Nanobody replacements at a thioredoxin surface

The target is a thioredoxin from Actinomycetes, one of a family of small redox proteins.

Target sequence: MAGTVIDVTDADFEARVVKGTGPVPAVFRAEWSDVCRALDPVLVDVAKEYSGRLTVARLDIDESPTTTQKYGINQIPTLHVFKGGRIAGTWIGPANKARVVALVTPHL

Starting nanobody: QVQLQESGGGLVQPGGSLRLSCAASGFTYDFYSMSWVRQAPGEGREWVSRIWSHIPFTYYADSVKGRFTIARDNVKNTLYLLMDSLKSDDTAVYYCARRNLGRGPGGGIYYWGQGTQVTVSS

The two are predicted to dock like this:
Amino acid sequence: MAGTVIDVTDADFEARVVKGTGPVPAVFRAEWSDVCRALDPVLVDVAKEYSGRLTVARLDIDESPTTTQKYGINQIPTLHVFKGGRIAGTWIGPANKARVVALVTPHL
Amino acid sequence: QVQLQESGGGLVQPGGSLRLSCAASGFTYDFYSMSWVRQAPGEGREWVSRIWSHIPFTYYADSVKGRFTIARDNVKNTLYLLMDSLKSDDTAVYYCARRNLGRGPGGGIYYWGQGTQVTVSS
Repeated sequence: MAGTVIDVTDADFEARVVKGTGPVPAVFRAEWSDVCRALDPVLVDVAKEYSGRLTVARLDIDESPTTTQKYGINQIPTLHVFKGGRIAGTWIGPANKARVVALVTPHL
Repeated sequence: QVQLQESGGGLVQPGGSLRLSCAASGFTYDFYSMSWVRQAPGEGREWVSRIWSHIPFTYYADSVKGRFTIARDNVKNTLYLLMDSLKSDDTAVYYCARRNLGRGPGGGIYYWGQGTQVTVSS
């Protein structure tokens, strides 16, 4: 939970992301997307850098279509920071490390 | 029984246009993707274009970008491929494919039509 990248699905998104302790940046992505694949090492770096203060979650839109539809995802990657059971911040589209850090740090 | 049936193939000169159709029936899975996949003689399969039921994305192979357009008619349960500016390299059997999405039983499985021949000949 603390400071790691976890893979979530329709089965556990509610428990691990929405009801998670501390802020959870949740990343809606797919393996067929080059820009999503480029984000993967950034997510690992952020999870390590902020270990103990946030948990990064990834959700594959093909494996978890129900949650993807529920949150109205119309572009990938989409990053929603969940805190206290609600979305506290959002970034849509390609992201580098500076963008991800700027998204998550106000909510730590 | 699930069924995919392609139509609209034929012989066309370079620079010409065709519209392929894929009628789908019998499917009950709510989340899916649909694709046009082509195979030339002696070649592997190439994913030409794809759409998803639950997000507004389309995929096109670089070889067809700007020339081909994928579209879906949900009322008729029919997938289309509008092919413009056809080249001899586009000669292939074109298959309609549908993939169930999600992790449940049957998730990830592809269903294929019988194919329709497109021949671009000068």

The site combines target loop residues W32, I61, D62, E63, I73, N74 and Q75 with helical P65, T66, T68 and Q69. Numbering runs sequentially along each chain, not by an antibody scheme. All structures and binding outcomes here are computed, not measured. Each design is made from, and compared with, the best so far, called the parent. Residues are the binder's unless marked as the target's.

Design 1. F57 in CDR2 rests against target W32, N74, Q75 and I76, and L101 in CDR3 against target D62. What do F57->W and L101->M do?

Result: The pair is predicted to weaken binding greatly, and no reliable pose emerges. The larger ring may fit poorly, but its effect cannot be separated from the methionine's.

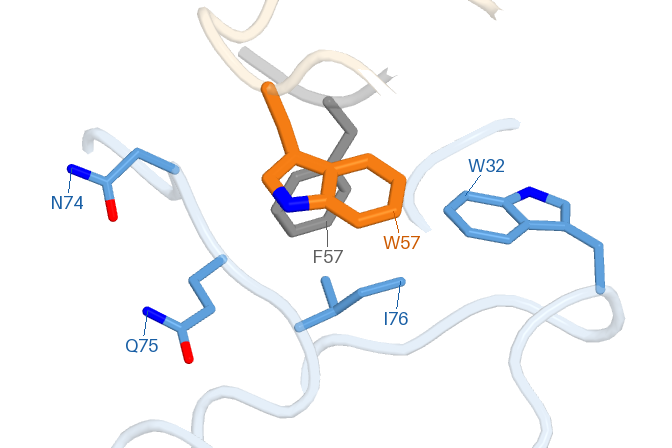
F57->W beside target W32, N74, Q75 and I76, with the old side chain gray, the new one orange and target residues blue. The close-ups each come from a single predicted structure, whose polar contacts are dashed; some don't hold up in repeat predictions, and the text doesn't count them.

Design 2. F31 in CDR1 lies against target P65 and Q69. How does F31->R fare?

Result: It is predicted to weaken binding. The binder's placement becomes uncertain, perhaps because a charged side chain covers the nonpolar proline ring less well.

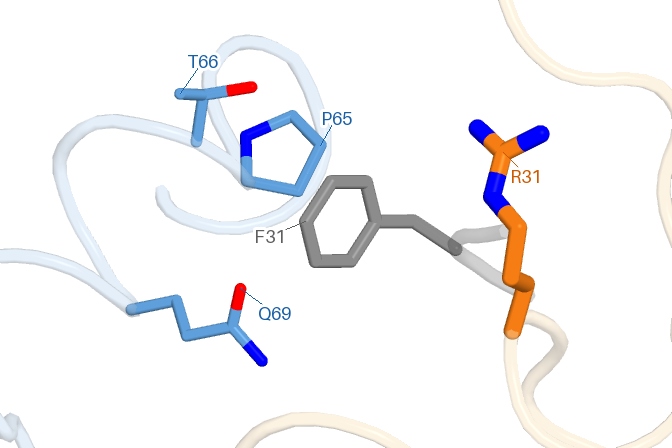
F31->R, overlaid on the parent's pose, near target P65, T66 and Q69.

Design 3. In CDR2, I55 touches target I61 and P56 touches target N74. What follows from I55->W with P56->L?

Result: Predicted binding weakens, with no dependable pose. Added bulk or the loss of proline's rigidity could be responsible.

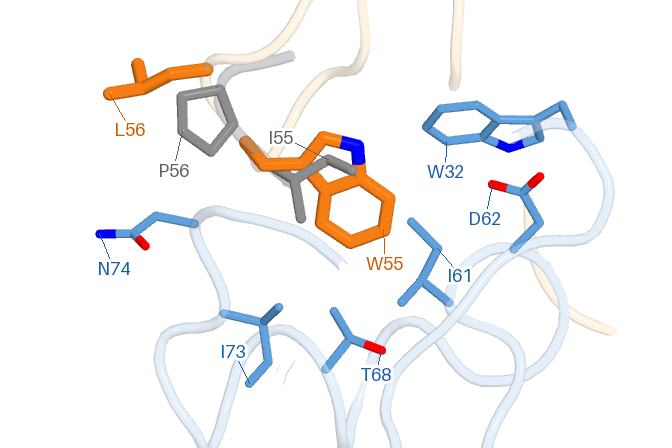
I55->W and P56->L, overlaid on the parent's pose, near target W32, I61 and N74.

Design 4. What if I55, the neighbour of target I61, changes alone through I55->S?

Result: This is predicted to weaken binding sharply. The new contacts are unclear, but small, polar serine probably gives up useful hydrophobic packing.

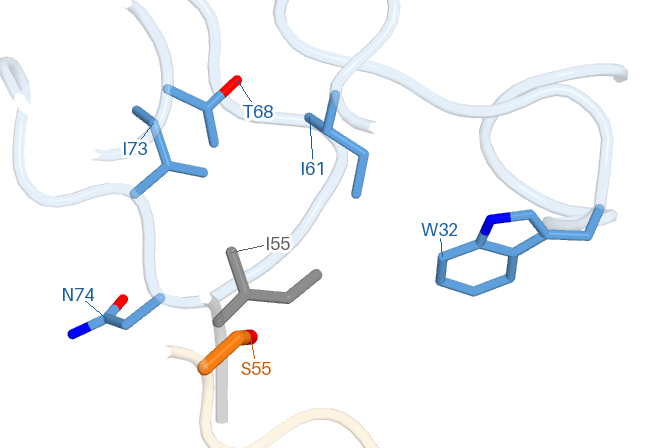
I55->S, overlaid on the parent's pose, near target I61, T68 and I73.

Design 5. How does F31->K affect the position facing target P65 and Q69?

Result: Binding is predicted to weaken greatly, and the pose is unresolved. Both lysine and arginine fall behind phenylalanine, suggesting that this patch prefers a nonpolar partner to a positive one.

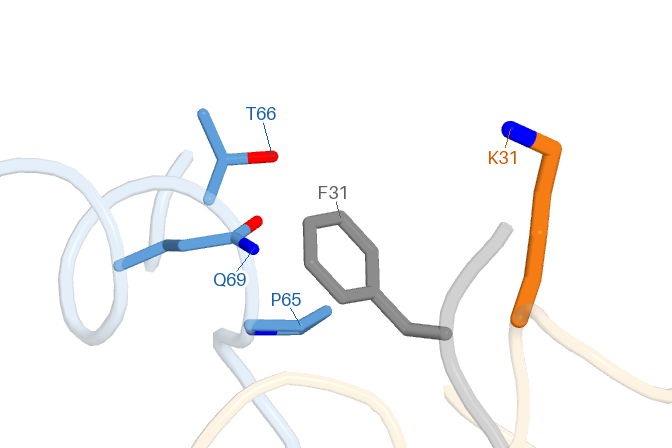
F31->K beside target P65, T66 and Q69.

Design 6. R103 in CDR3 touches target T9 and forms a salt bridge with target E63. What does R103->E do?

Result: The reversal is predicted to weaken binding. No trustworthy pose remains, and a likely cause is that an attractive charge pair becomes a repulsive one.

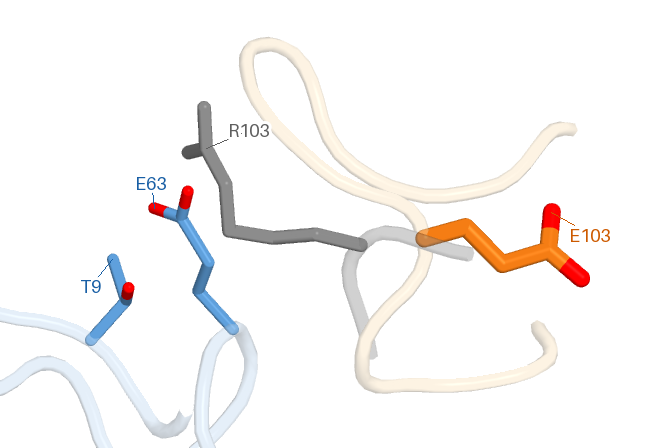
R103->E beside target T9 and E63.

Design 7. The parent is still the starting nanobody, whose D30 in CDR1 makes no lasting target contact. What comes of D30->K?

Result: It is predicted to strengthen binding, and this design becomes the parent. K30 only grazes target Q69, while F57 loses its packing on target N74 and Q75. These contacts do not explain the gain, although a more positive binder may suit a site with acidic residues.

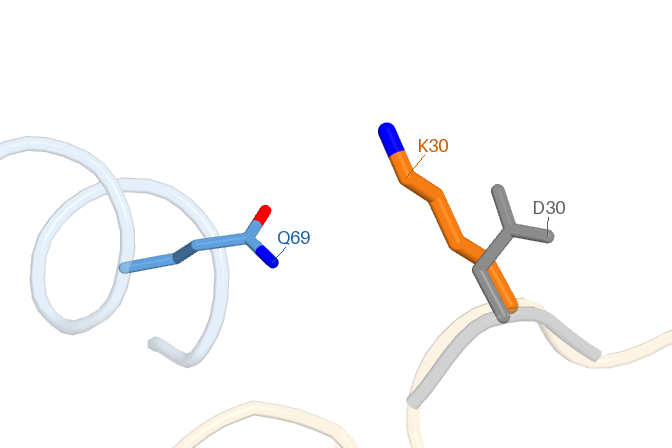
D30->K beside target Q69.

Design 8. F57 now rests on target W32. What is the effect of F57->A?

Result: The replacement is predicted to weaken binding severely, leaving no clear pose. A methyl group is probably too small to fill the space the ring occupies.

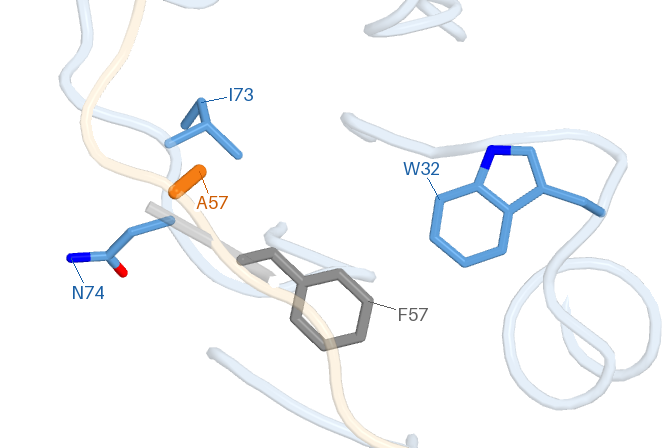
F57->A beside target W32, I73 and N74.

Design 9. In CDR3, L101 leans on target D62, and G102 makes a backbone-to-backbone hydrogen bond with that same residue. How do L101->F and G102->D fare?

Result: Together they are predicted to weaken binding greatly, and the binder cannot be placed reliably. Aspartate may repel target D62 or strain the loop, and phenylalanine may crowd it.

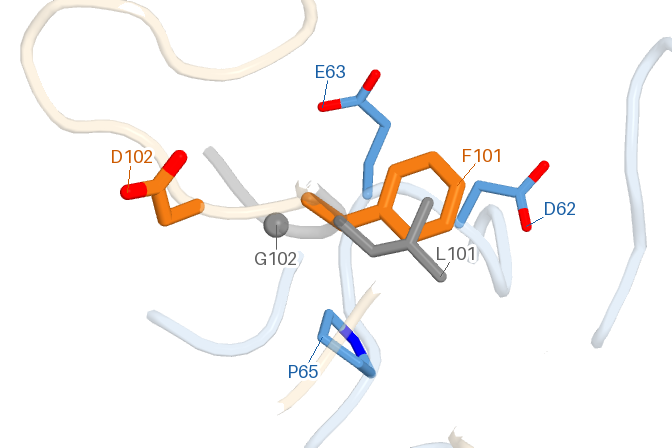
L101->F and G102->D beside target D62, E63 and P65.

Design 10. P56 contacts target N74, and F57 contacts target W32. What happens with P56->D and F57->L?

Result: The pair is predicted to strengthen binding, and both replacements join K30 in the parent. L57 packs against target N74, which D56 only brushes, and I55 takes over from H54 in touching target T68. CDR2 may be settling into a better fit, though neither replacement can be credited alone.

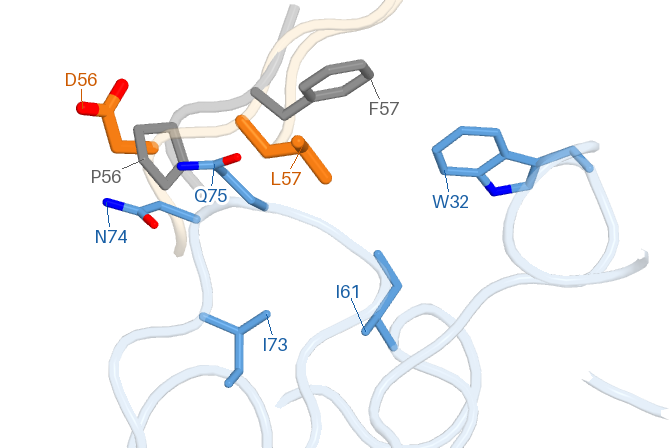
P56->D and F57->L beside target W32, I73, N74 and Q75.

Design 11. W52 in CDR2 lies against target W32 and hydrogen-bonds to target D62, with which R99 in CDR3 now forms a salt bridge. What do W52->R and R99->T do?

Result: They are predicted to weaken binding drastically, with no settled pose. Changing two partners of target D62 while removing an aromatic contact is the likely cost.

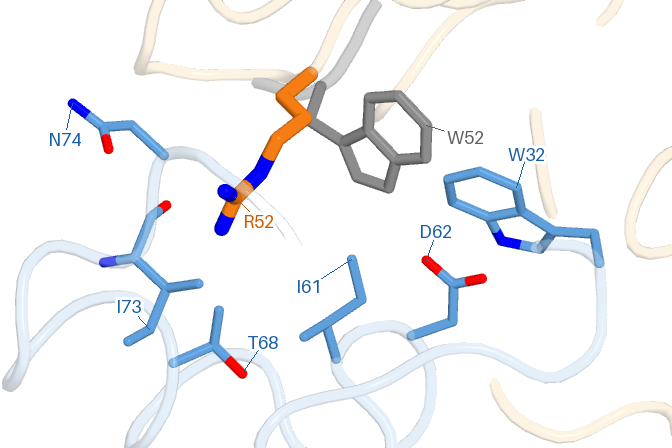
W52->R, overlaid on the parent's pose, near target W32, I61 and D62.

Design 12. I55 sits against target T68 and I73, while R99 pairs with target D62. What about I55->L with R99->N?

Result: Predicted binding weakens greatly, and the contacts cannot be established. Neutral asparagine cannot keep the salt bridge, and leucine's different branching may also matter.

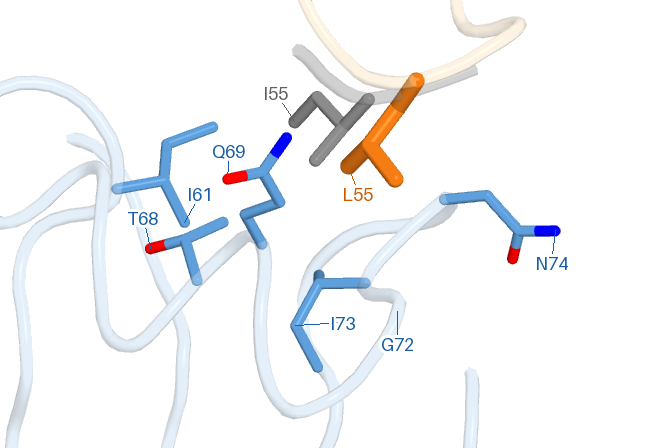
I55->L, overlaid on the parent's pose, near target I61, T68 and I73.

Design 13. F31 covers target P65, and R99 bridges to target D62. How does F31->V with R99->T compare?

Result: It is predicted to weaken binding by a wide margin. V31 still touches target P65, but T99 makes no stable contact. R50 picks up a salt bridge to target D62 and I55 reaches target Q69, apparently without compensating. Losing R99 is a plausible cause, although the smaller valine may contribute.

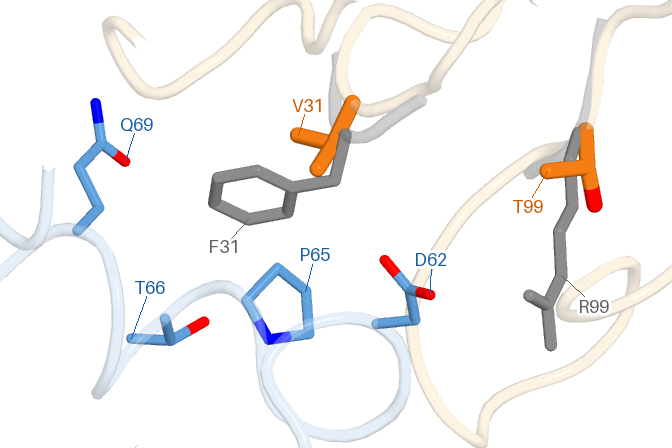
F31->V and R99->T beside target D62, P65, T66 and Q69.

Design 14. In CDR2, H54 lies against target P65 and Q69, and D56 skims target N74. What follows from H54->Y and D56->Q?

Result: These are predicted to weaken binding greatly, without a convincing pose. Tyrosine may be too large beside the helix, or the loop may depend on aspartate.

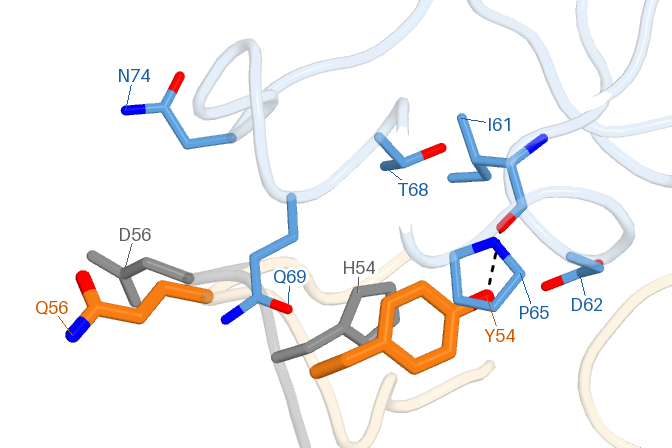
H54->Y and D56->Q beside target P65, Q69 and N74.

Design 15. With D56 lightly touching target N74 and R99 paired with target D62, what do D56->P and R99->D do?

Result: Binding is predicted to weaken steeply, and the placement is uncertain. Setting an acid near target D62 probably hurts, but the restored proline is not tested separately in this parent.

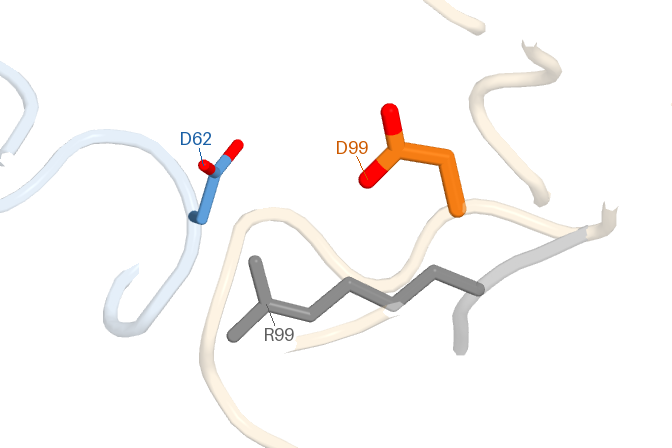
R99->D, overlaid on the parent's pose, near target D62.

Design 16. R50 in CDR2 just reaches target W32, and G102 bonds to the backbone of target D62. How do R50->Q and G102->S fare?

Result: The combination is predicted to weaken binding greatly and gives no firm pose. The loop may need glycine's backbone freedom, or the lost positive charge may matter near this acidic patch.

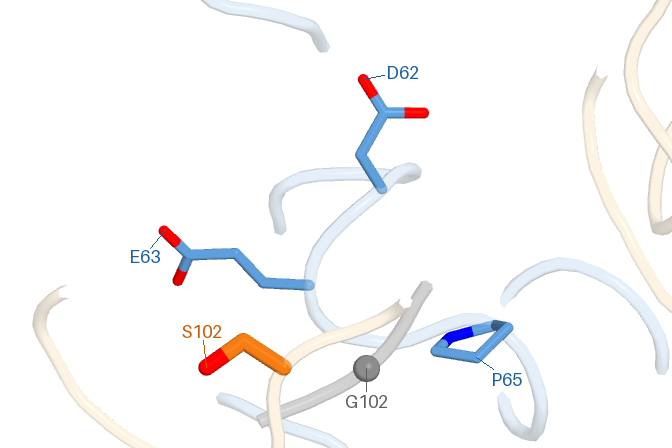
G102->S, overlaid on the parent's pose, near target D62, E63 and P65.

Design 17. H54 rests on target P65 and Q69, while G107 in CDR3 has no persistent target contact. What comes of H54->N and G107->A?

Result: They are predicted to strengthen binding, and both are kept. N54 hydrogen-bonds to the backbone of target P65, and it both packs against target Q69 and makes a backbone hydrogen bond with it. A107 makes no steady contact. The new bonds are a plausible explanation, but an indirect effect of alanine remains possible.

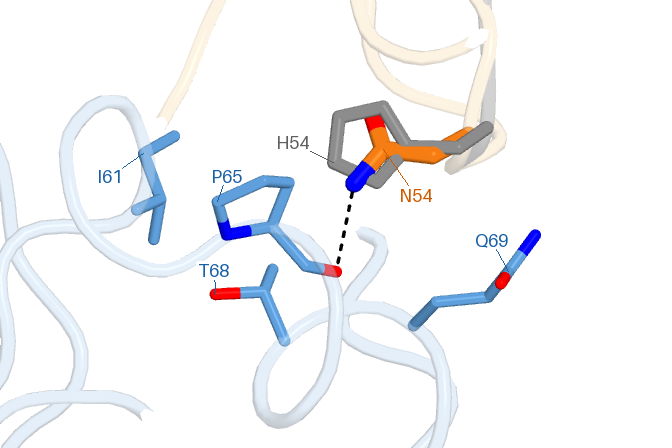
H54->N beside target I61, P65, T68 and Q69.

Design 17 is the best overall, carrying D30->K, H54->N, P56->D, F57->L and G107->A. It is predicted to bind far better than the starting nanobody, and its interface is modelled with moderate confidence.

Final sequence: QVQLQESGGGLVQPGGSLRLSCAASGFTYKFYSMSWVRQAPGEGREWVSRIWSNIDLTYYADSVKGRFTIARDNVKNTLYLLMDSLKSDDTAVYYCARRNLGRGPGAGIYYWGQGTQVTVSS

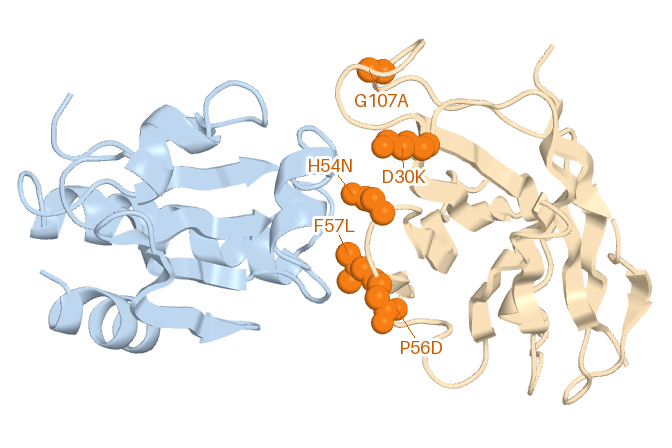
The whole final complex, with the target pale blue, the binder pale orange and side chains that differ from the start as orange spheres.

The predictions favor a binder that surrounds target D62 with a hydrogen bond from W52, a salt bridge from R99, packing from L101 and a backbone bond from G102. Every design altering these residues falls well behind, though always with two replacements at once. Nonpolar groups flank this centre, with W52 and Y59 on target W32, F31 and L101 on target P65, and I55 on target T68 and I73.

They also favor lysine over aspartate at 30 and, on the evidence of paired replacements, a compact hydrogen-bonding residue at 54 and leucine at 57 beside aspartate at 56. They argue against positive charge at 31, very small side chains at 55 or 57, and acids facing target D62 or E63. Larger aromatic rings at 54, 55, 57 and 101 also look unpromising, although none is tested alone.